Researcher: A loop phenylalanine stands out in this site on TsaE, a tRNA threonylcarbamoyladenosine biosynthesis protein from unclassified Candidatus Dependentiae.

The target sequence is MKIFFELKDLDKIIKEYILPFMNKKKIFLFKGALGVGKTTLIKQIMKNCGIKELITSPTFNYVNNYKSEKNVDFYHFDLYRLDSQDSFLNLGFDEYLYKKNSYSFIEWPDVIHNITNNIELRDEICFLELSFIDNNFEKRMLVIS

The starting minibinder is MSEEKREEMKEAFDWALEKFLYMLDKVIKEAEEEGKSVEEEVEKLFNKFVKSLEKKFKEILKK

Predicted complex (target, then binder):
Amino acid sequence: MKIFFELKDLDKIIKEYILPFMNKKKIFLFKGALGVGKTTLIKQIMKNCGIKELITSPTFNYVNNYKSEKNVDFYHFDLYRLDSQDSFLNLGFDEYLYKKNSYSFIEWPDVIHNITNNIELRDEICFLELSFIDNNFEKRMLVIS
Amino acid sequence: MSEEKREEMKEAFDWALEKFLYMLDKVIKEAEEEGKSVEEEVEKLFNKFVKSLEKKFKEILKK
């Protein structure tokens, strides 16, 4: 599914194309170039899900945890600085992916490819790729699969 | 001007700036590889960026 949008359309595309998947998908993997809007999209998704806390970037601590008023856990990972899949496992982060009543939003997921390809998780995974569009400073392309 | 519009203008700028920075690296590399004037190619990109921002800011201020 391919969607073109500008920053002003962010809430609209979240409500129309992302929130409906959250009843079946629990792990959301975000790909795209640095600065394309992955963090911005994730923050707005969590706000649409009722996260009222200050949402900050987890780039240096790998994960930030939030909880909604309905007691649903939200995990925001940024694996840009993570050096290996073994580091992910040694920090116990794989347990987050199996936790009931939770959602995981993961930036730079390639380092944990083998974990996310596990048959126990594959059906709960949604892939999101953000791309810049040539000759346009405001539009992005979102591919959901 | 409302605080909401001011924040919207800042967010729109940051959003467009990330694209500009991405293209800047690409334009410089391509100009060097193709023997083009880096200064001329960067100026073209900057003019497009400014024009895009002007249009966007006008839209926000009209709300």

How do they meet?

Modeller: Every structure and outcome here is a model's prediction, untested by experiment. Both binder helices surround that target residue, Phe137, using Lys19 and Phe20 from the first and Leu45, Lys48, Phe49 and Ser52 from the second. Binder Trp15 lies against target Phe5, Leu7, Gly37, Thr40, Glu138 and Arg140. It hydrogen-bonds to the Glu138 backbone, and its own backbone bonds to Arg140.

Researcher: Each candidate mutates the parent, the best binder so far. What about Lys19→Met with Phe49→Leu?

Modeller: It is predicted to bind about as well, so the parent stays. Met19 keeps target Phe132 and Phe137 and reaches Asp134 and Asn135, but loses Asn136 and lysine's hydrogen bond to the Ile133 backbone. Leu49 still touches Phe137, while binder Leu45 lets go.

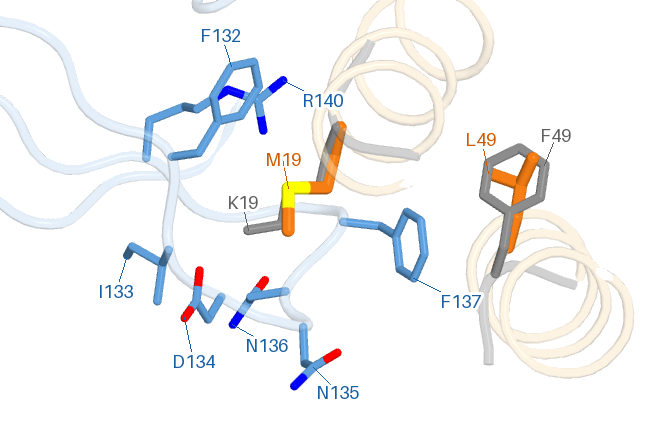
Lys19→Met and Phe49→Leu near target Phe132 and Phe137, with old side chains gray, new ones orange and target residues blue. Throughout, dashed lines are the polar contacts of just the one model drawn; the text goes by what most predictions agree on, which may be fewer bonds.

Researcher: And Lys19→Ala with Lys58→Gly?

Modeller: This candidate is far more likely to bind, by the model, and becomes the parent. Ala19 gives up the hydrogen bond but still touches target Phe132 and Phe137. Binder Glu18 gains Phe132, and Met23 gains Asp134 and Asn135. Position 58 has no steady contact either way, so a small residue at 19 may let the first helix settle closer, though neither mutation is isolated.

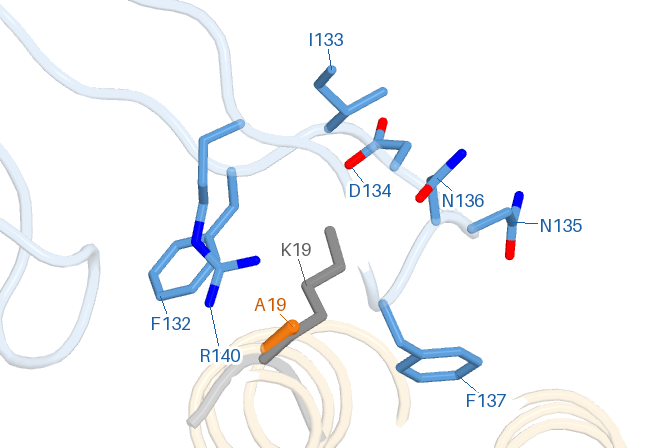
Lys19→Ala beside target Phe132, Ile133 and Phe137.

Researcher: Ala12→Pro, Trp15→Phe, Ala19→Ile and Met23→Arg, all in the first helix?

Modeller: They are expected to hurt badly, and no reliable complex emerges. Phenylalanine lacks the ring NH that tryptophan offers target Glu138, proline disrupts helices, and isoleucine and arginine add bulk or charge near Phe137. Any could be responsible.

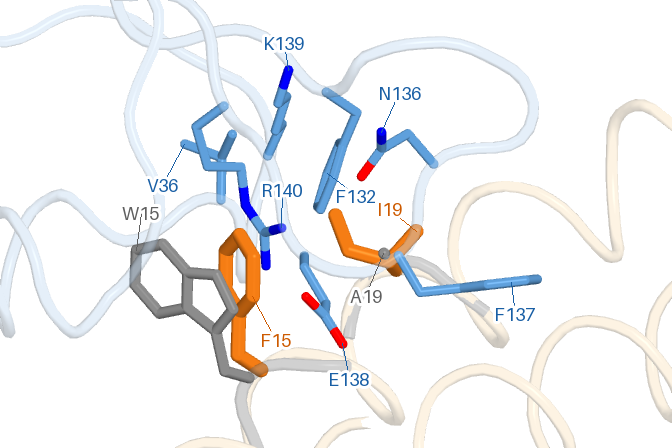
Trp15→Phe and Ala19→Ile, overlaid on the parent's pose, near target Phe132, Phe137 and Glu138.

Researcher: Trp15→Phe with Phe20→Trp, Tyr22→Val and Phe49→Glu?

Modeller: Predicted binding is far worse, with the binder's placement uncertain. Besides shrinking Trp15, this removes the Tyr22 ring from target Phe132 and puts a charge where Phe49 covers Phe137, plausibly a poor partner for that nonpolar ring.

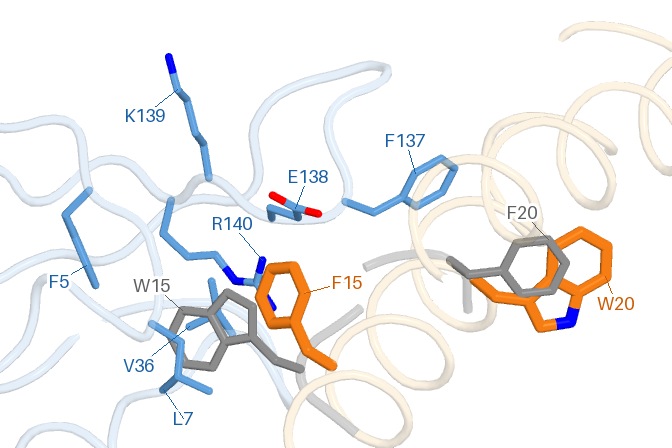
Trp15→Phe and Phe20→Trp, overlaid on the parent's pose, near target Phe5, Leu7 and Phe137.

Researcher: What of Glu11→Arg, Trp15→Met, Ala16→Tyr and Met23→Phe?

Modeller: By the model, binding is much less likely. The binder shifts, and Met15 touches only target Leu7, Gly35 and Gly37, without tryptophan's hydrogen bonds. Arg11 nears the like-charged target Lys43, and the salt bridges from binder Lys26 to Asp134 and Lys56 to Glu6 vanish. Tyr16 bonding to Glu138 and Phe23 reaching Phe132 evidently do not compensate.

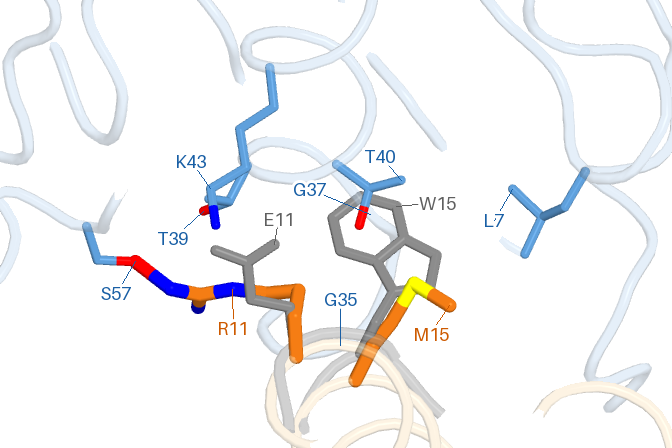
Trp15→Met and Glu11→Arg near target Leu7, Gly37 and Lys43, with the parent overlaid on the new pose.

Researcher: Glu11→Asp, Ala19→Leu, Lys26→Phe and Lys56→Leu?

Modeller: That set is predicted to bind far worse, with no dependable pose. Replacing the lysines removes the charges that pair with target Asp134 and Glu6, and leucine may crowd the spot between Phe132 and Phe137.

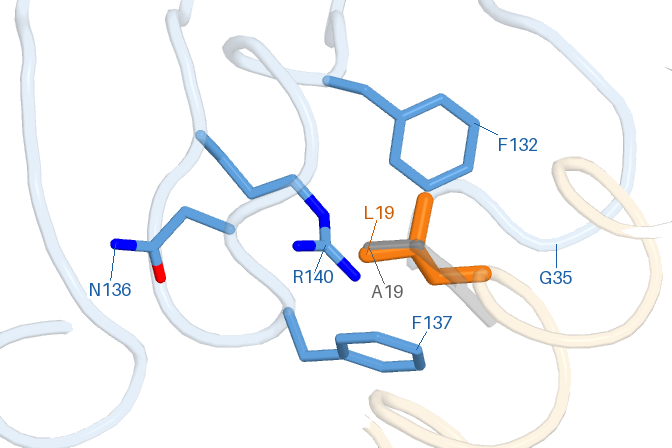
Ala19→Leu near target Phe132 and Phe137.

Researcher: How about Phe20→Leu, Tyr22→Phe, Lys26→Tyr and Leu45→Phe?

Modeller: A large loss is expected, and the model cannot settle on a complex. Positions 20 and 45 stay hydrophobic but change shape beside target Phe137, position 22 loses its hydroxyl, and tyrosine cannot form the Asp134 salt bridge. Their effects cannot be separated.

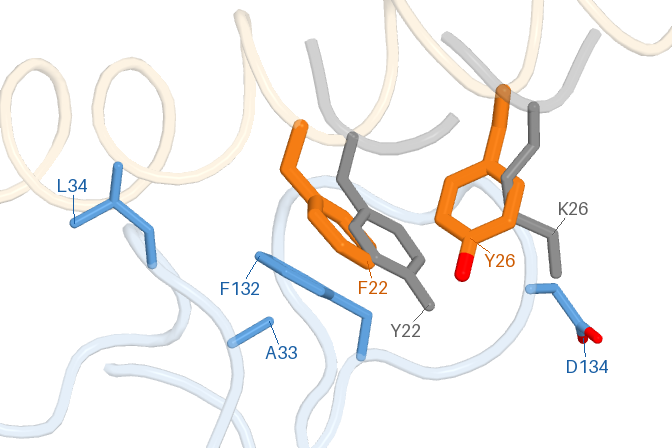
Tyr22→Phe and Lys26→Tyr near target Ala33, Phe132 and Asp134.

Researcher: Just Phe20→Thr and Phe49→Met?

Modeller: The pair is expected to hurt greatly. Both still touch target Phe137, and binder Met23 loses Asp134, so the contacts explain little. Perhaps the two rings enclose Phe137 better, or brace the helices together.

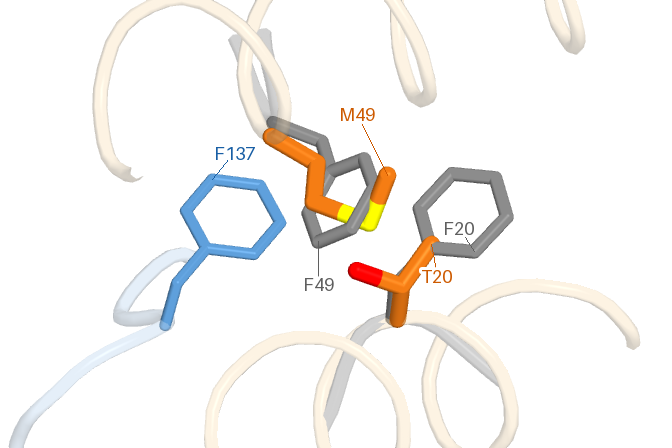
Phe49→Met and Phe20→Thr around target Phe137.

Researcher: Trp15→Met and Met23→Phe on their own?

Modeller: This too is far less likely to bind, by the model. The pose shifts, Met15 retains only target Gly35 and Gly37, and the bridges to Asp134 and Glu6 break, although binder Glu11 gains one to Lys43. So the earlier Arg11 and Tyr16 are not needed for such a loss.

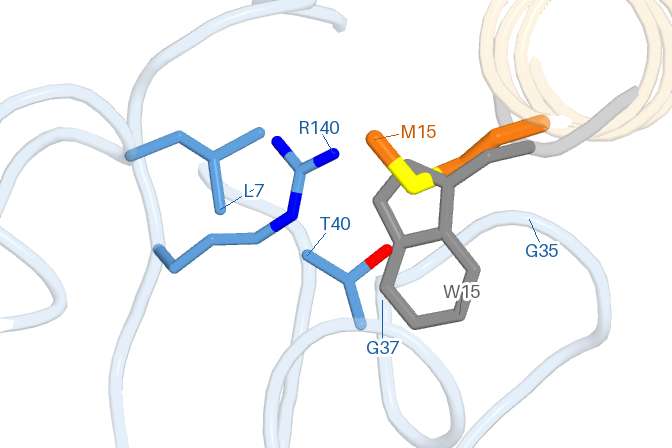
Trp15→Met near target Gly35 and Gly37, with the parent overlaid on the new pose.

Researcher: Glu11→Phe with Leu45→Arg?

Modeller: The model predicts much worse binding and no trustworthy arrangement. Glu11 only grazes target Leu7, whereas Leu45 rests on Phe137, where a charged arginine may fit poorly.

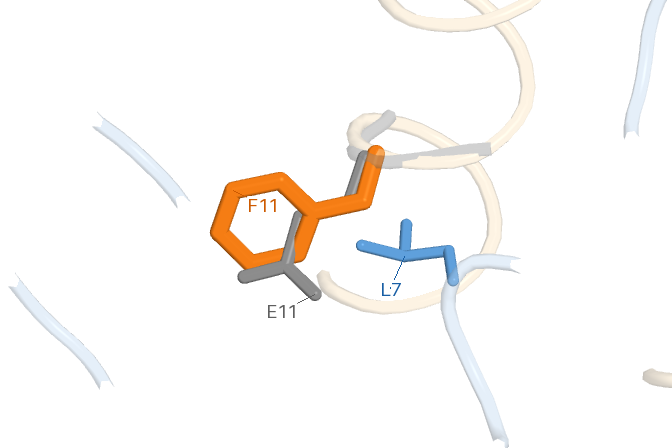
Glu11→Phe, overlaid on the parent's pose, beside target Leu7.

Researcher: Ala19→Val, Phe20→Trp, Tyr22→Ile and Leu45→Ile?

Modeller: Together they should hurt severely, by the model, leaving the pose unresolved. All these positions face target Phe132 or Phe137. Valine and isoleucine branch near the backbone and suit helices less well, so being hydrophobic may not suffice.

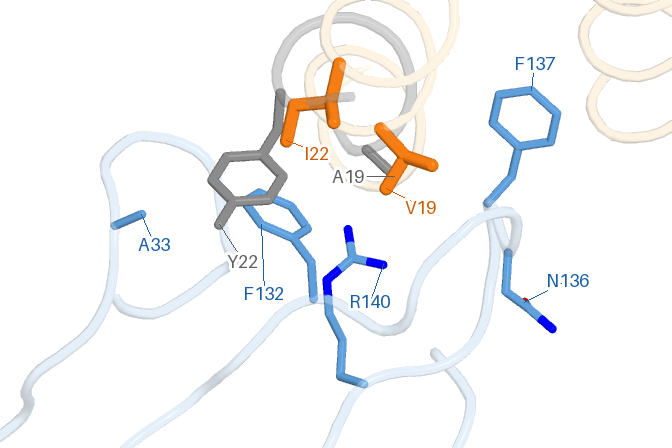
Ala19→Val and Tyr22→Ile near target Phe132 and Phe137.

Researcher: Glu18→Asp with Phe49→Gly?

Modeller: It is predicted to bind worse. The shorter Asp18 keeps target Gly35 but loses Phe132, Gly49 hardly reaches Phe137, and binder Met23 loses Asp134 and Asn136. Glycine probably leaves a gap and loosens the second helix.

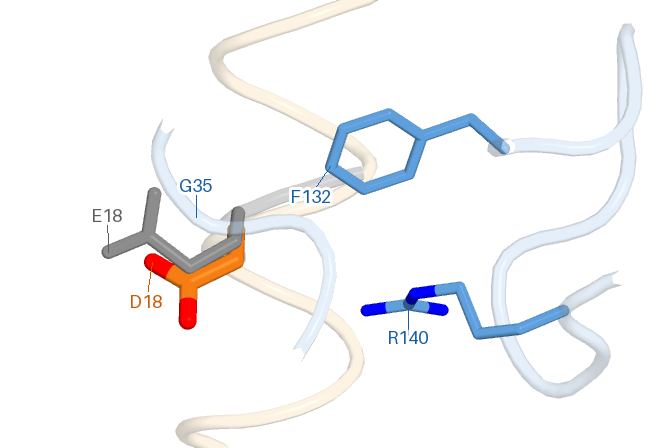
Glu18→Asp near target Gly35 and Phe132.

Researcher: Tyr22→Pro, Phe49→Tyr, Ser52→Arg and Lys56→Met?

Modeller: Binding becomes far less likely, by the model. Tyr49 keeps target Phe137, and Arg52 turns serine's hydrogen bond to Glu138 into a salt bridge. However, Met56 loses the Glu6 bridge, binder Trp15 loses Gly37, and Pro22 scarcely meets Phe132 and may distort the first helix.

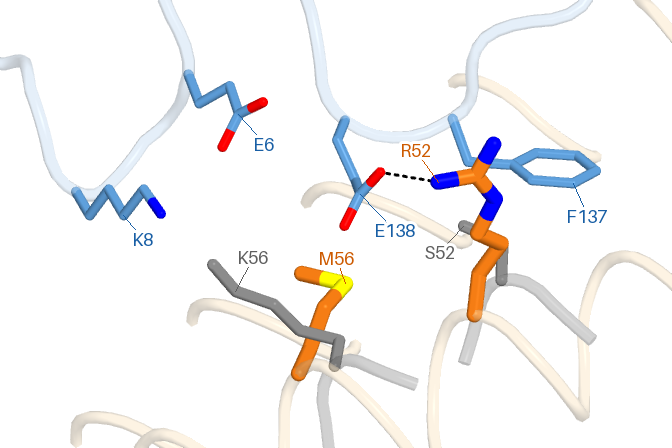
Lys56→Met and Ser52→Arg near target Glu6, Phe137 and Glu138.

Researcher: Trp15→Leu with Ala19→Met?

Modeller: Expect far worse binding, with no credible pose predicted. Leucine cannot match tryptophan's reach from target Phe5 to Arg140, or donate its side-chain hydrogen bond. Met19 appears tolerable in an earlier candidate, which points toward Leu15, though that comparison is against lysine.

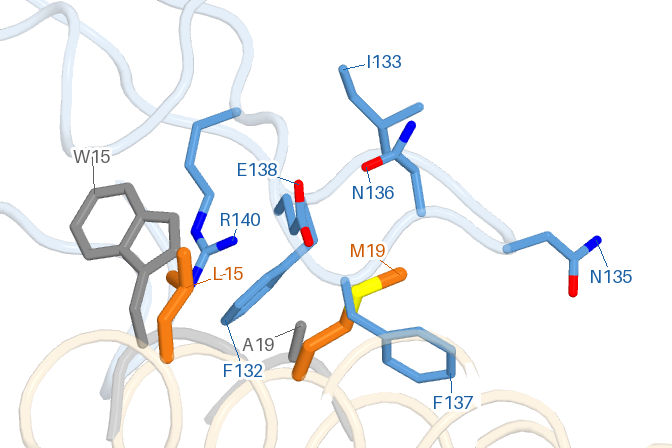
Trp15→Leu and Ala19→Met, overlaid on the parent's pose, near target Phe132, Glu138 and Arg140.

Researcher: Met23→Glu, Lys26→Tyr, Lys48→Leu and Phe49→Trp?

Modeller: These are expected to hurt heavily, and the binder finds no clear position. Glu23 would bring negative charge toward target Asp134 just as Lys26's positive charge disappears, while Leu48 and Trp49 reshape the surface holding Phe137.

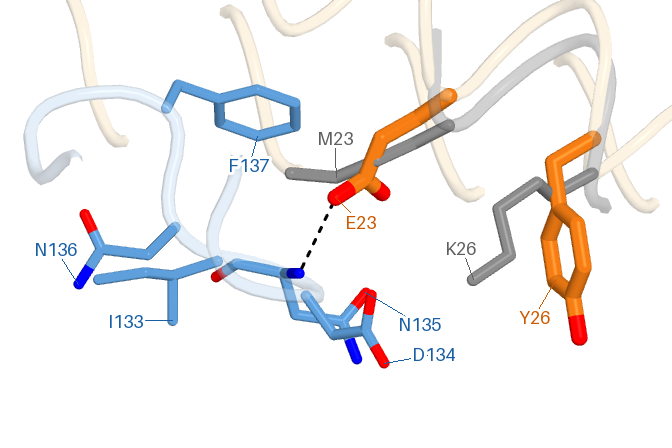
Met23→Glu and Lys26→Tyr by the target loop from Ile133 to Phe137.

Researcher: Ala16→Asp, Glu18→Asp, Phe20→Tyr and Ser52→His?

Modeller: This candidate is predicted to bind better and becomes the parent. Asp16 and His52 now press on target Phe137, and Tyr20 keeps a ring there. Binder Lys56 switches its salt bridge from target Glu6 to Glu138, perhaps offsetting Asp16's like charge nearby. Asp18 again loses Phe132. Fuller enclosure of Phe137 may explain the gain, but no single mutation can be credited.

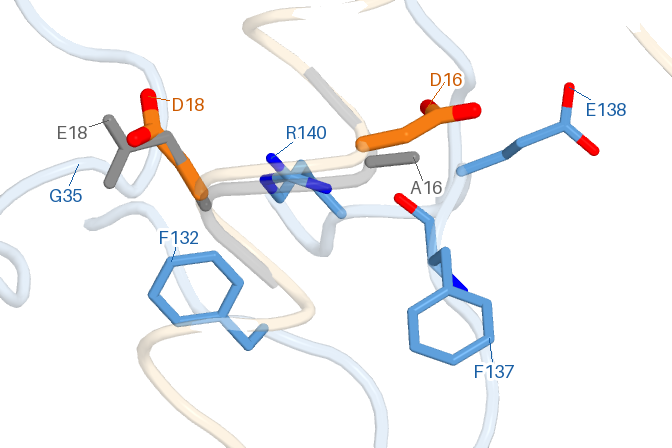
Glu18→Asp and Ala16→Asp near target Gly35, Phe137 and Glu138.

Researcher: Trp15→Met with Phe46→Lys?

Modeller: Predicted binding is far worse than the new parent's. Met15 touches only target Gly35, without hydrogen bonds, and binder Asp16 leaves Phe137. Position 46 makes no steady target contact, though lysine there could disturb the binder's fold.

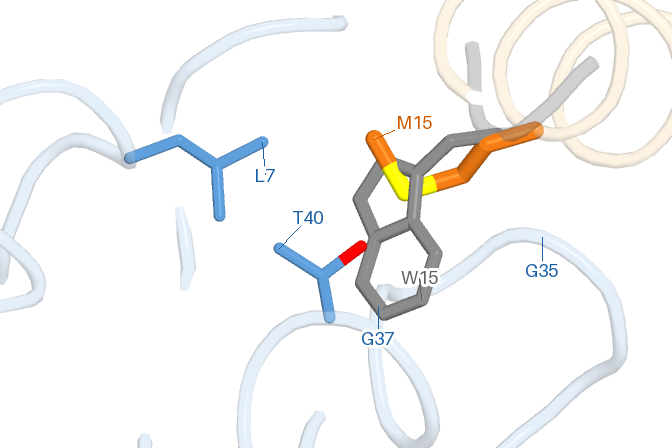
Trp15→Met near target Gly35 and Gly37, with the parent overlaid on the new pose.

Researcher: Which design comes out best?

Modeller: The one carrying Ala16→Asp, Glu18→Asp, Lys19→Ala, Phe20→Tyr, Ser52→His and Lys58→Gly. It is predicted to bind far better than the start, with a confidently modelled interface.

Its sequence is MSEEKREEMKEAFDWDLDAYLYMLDKVIKEAEEEGKSVEEEVEKLFNKFVKHLEKKFGEILKK

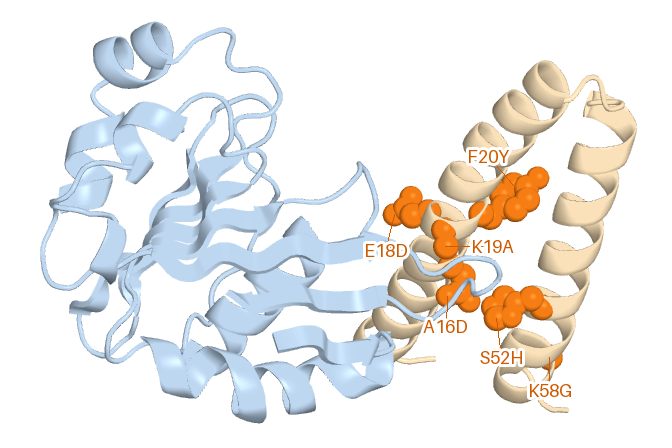
The final complex, with the target pale blue, the binder pale orange and side chains that differ from the start as orange spheres.

Researcher: What does this target want from a binder?

Modeller: The predictions favor tryptophan at binder position 15, spanning the target's Phe5, Leu7 and Arg140 and hydrogen-bonding to the Glu138 backbone. Every candidate replacing it fares far worse, though each has other mutations too.

They also favor enclosing target Phe137 with rings at binder positions 20 and 49, supported by Leu45, Lys48 and, in the best design, Asp16 and His52. Small Ala19 and aromatic Tyr22 suit target Phe132, flexible Met23 follows the neighbouring loop, and Lys26 and Lys56 pair with target Asp134 and Glu138.

On the same mostly combined evidence, avoid proline in the first helix, bulk at 19, charge at 45 or 49, stripping away the rings around Phe137, and losing the lysines that meet the target's acidic residues.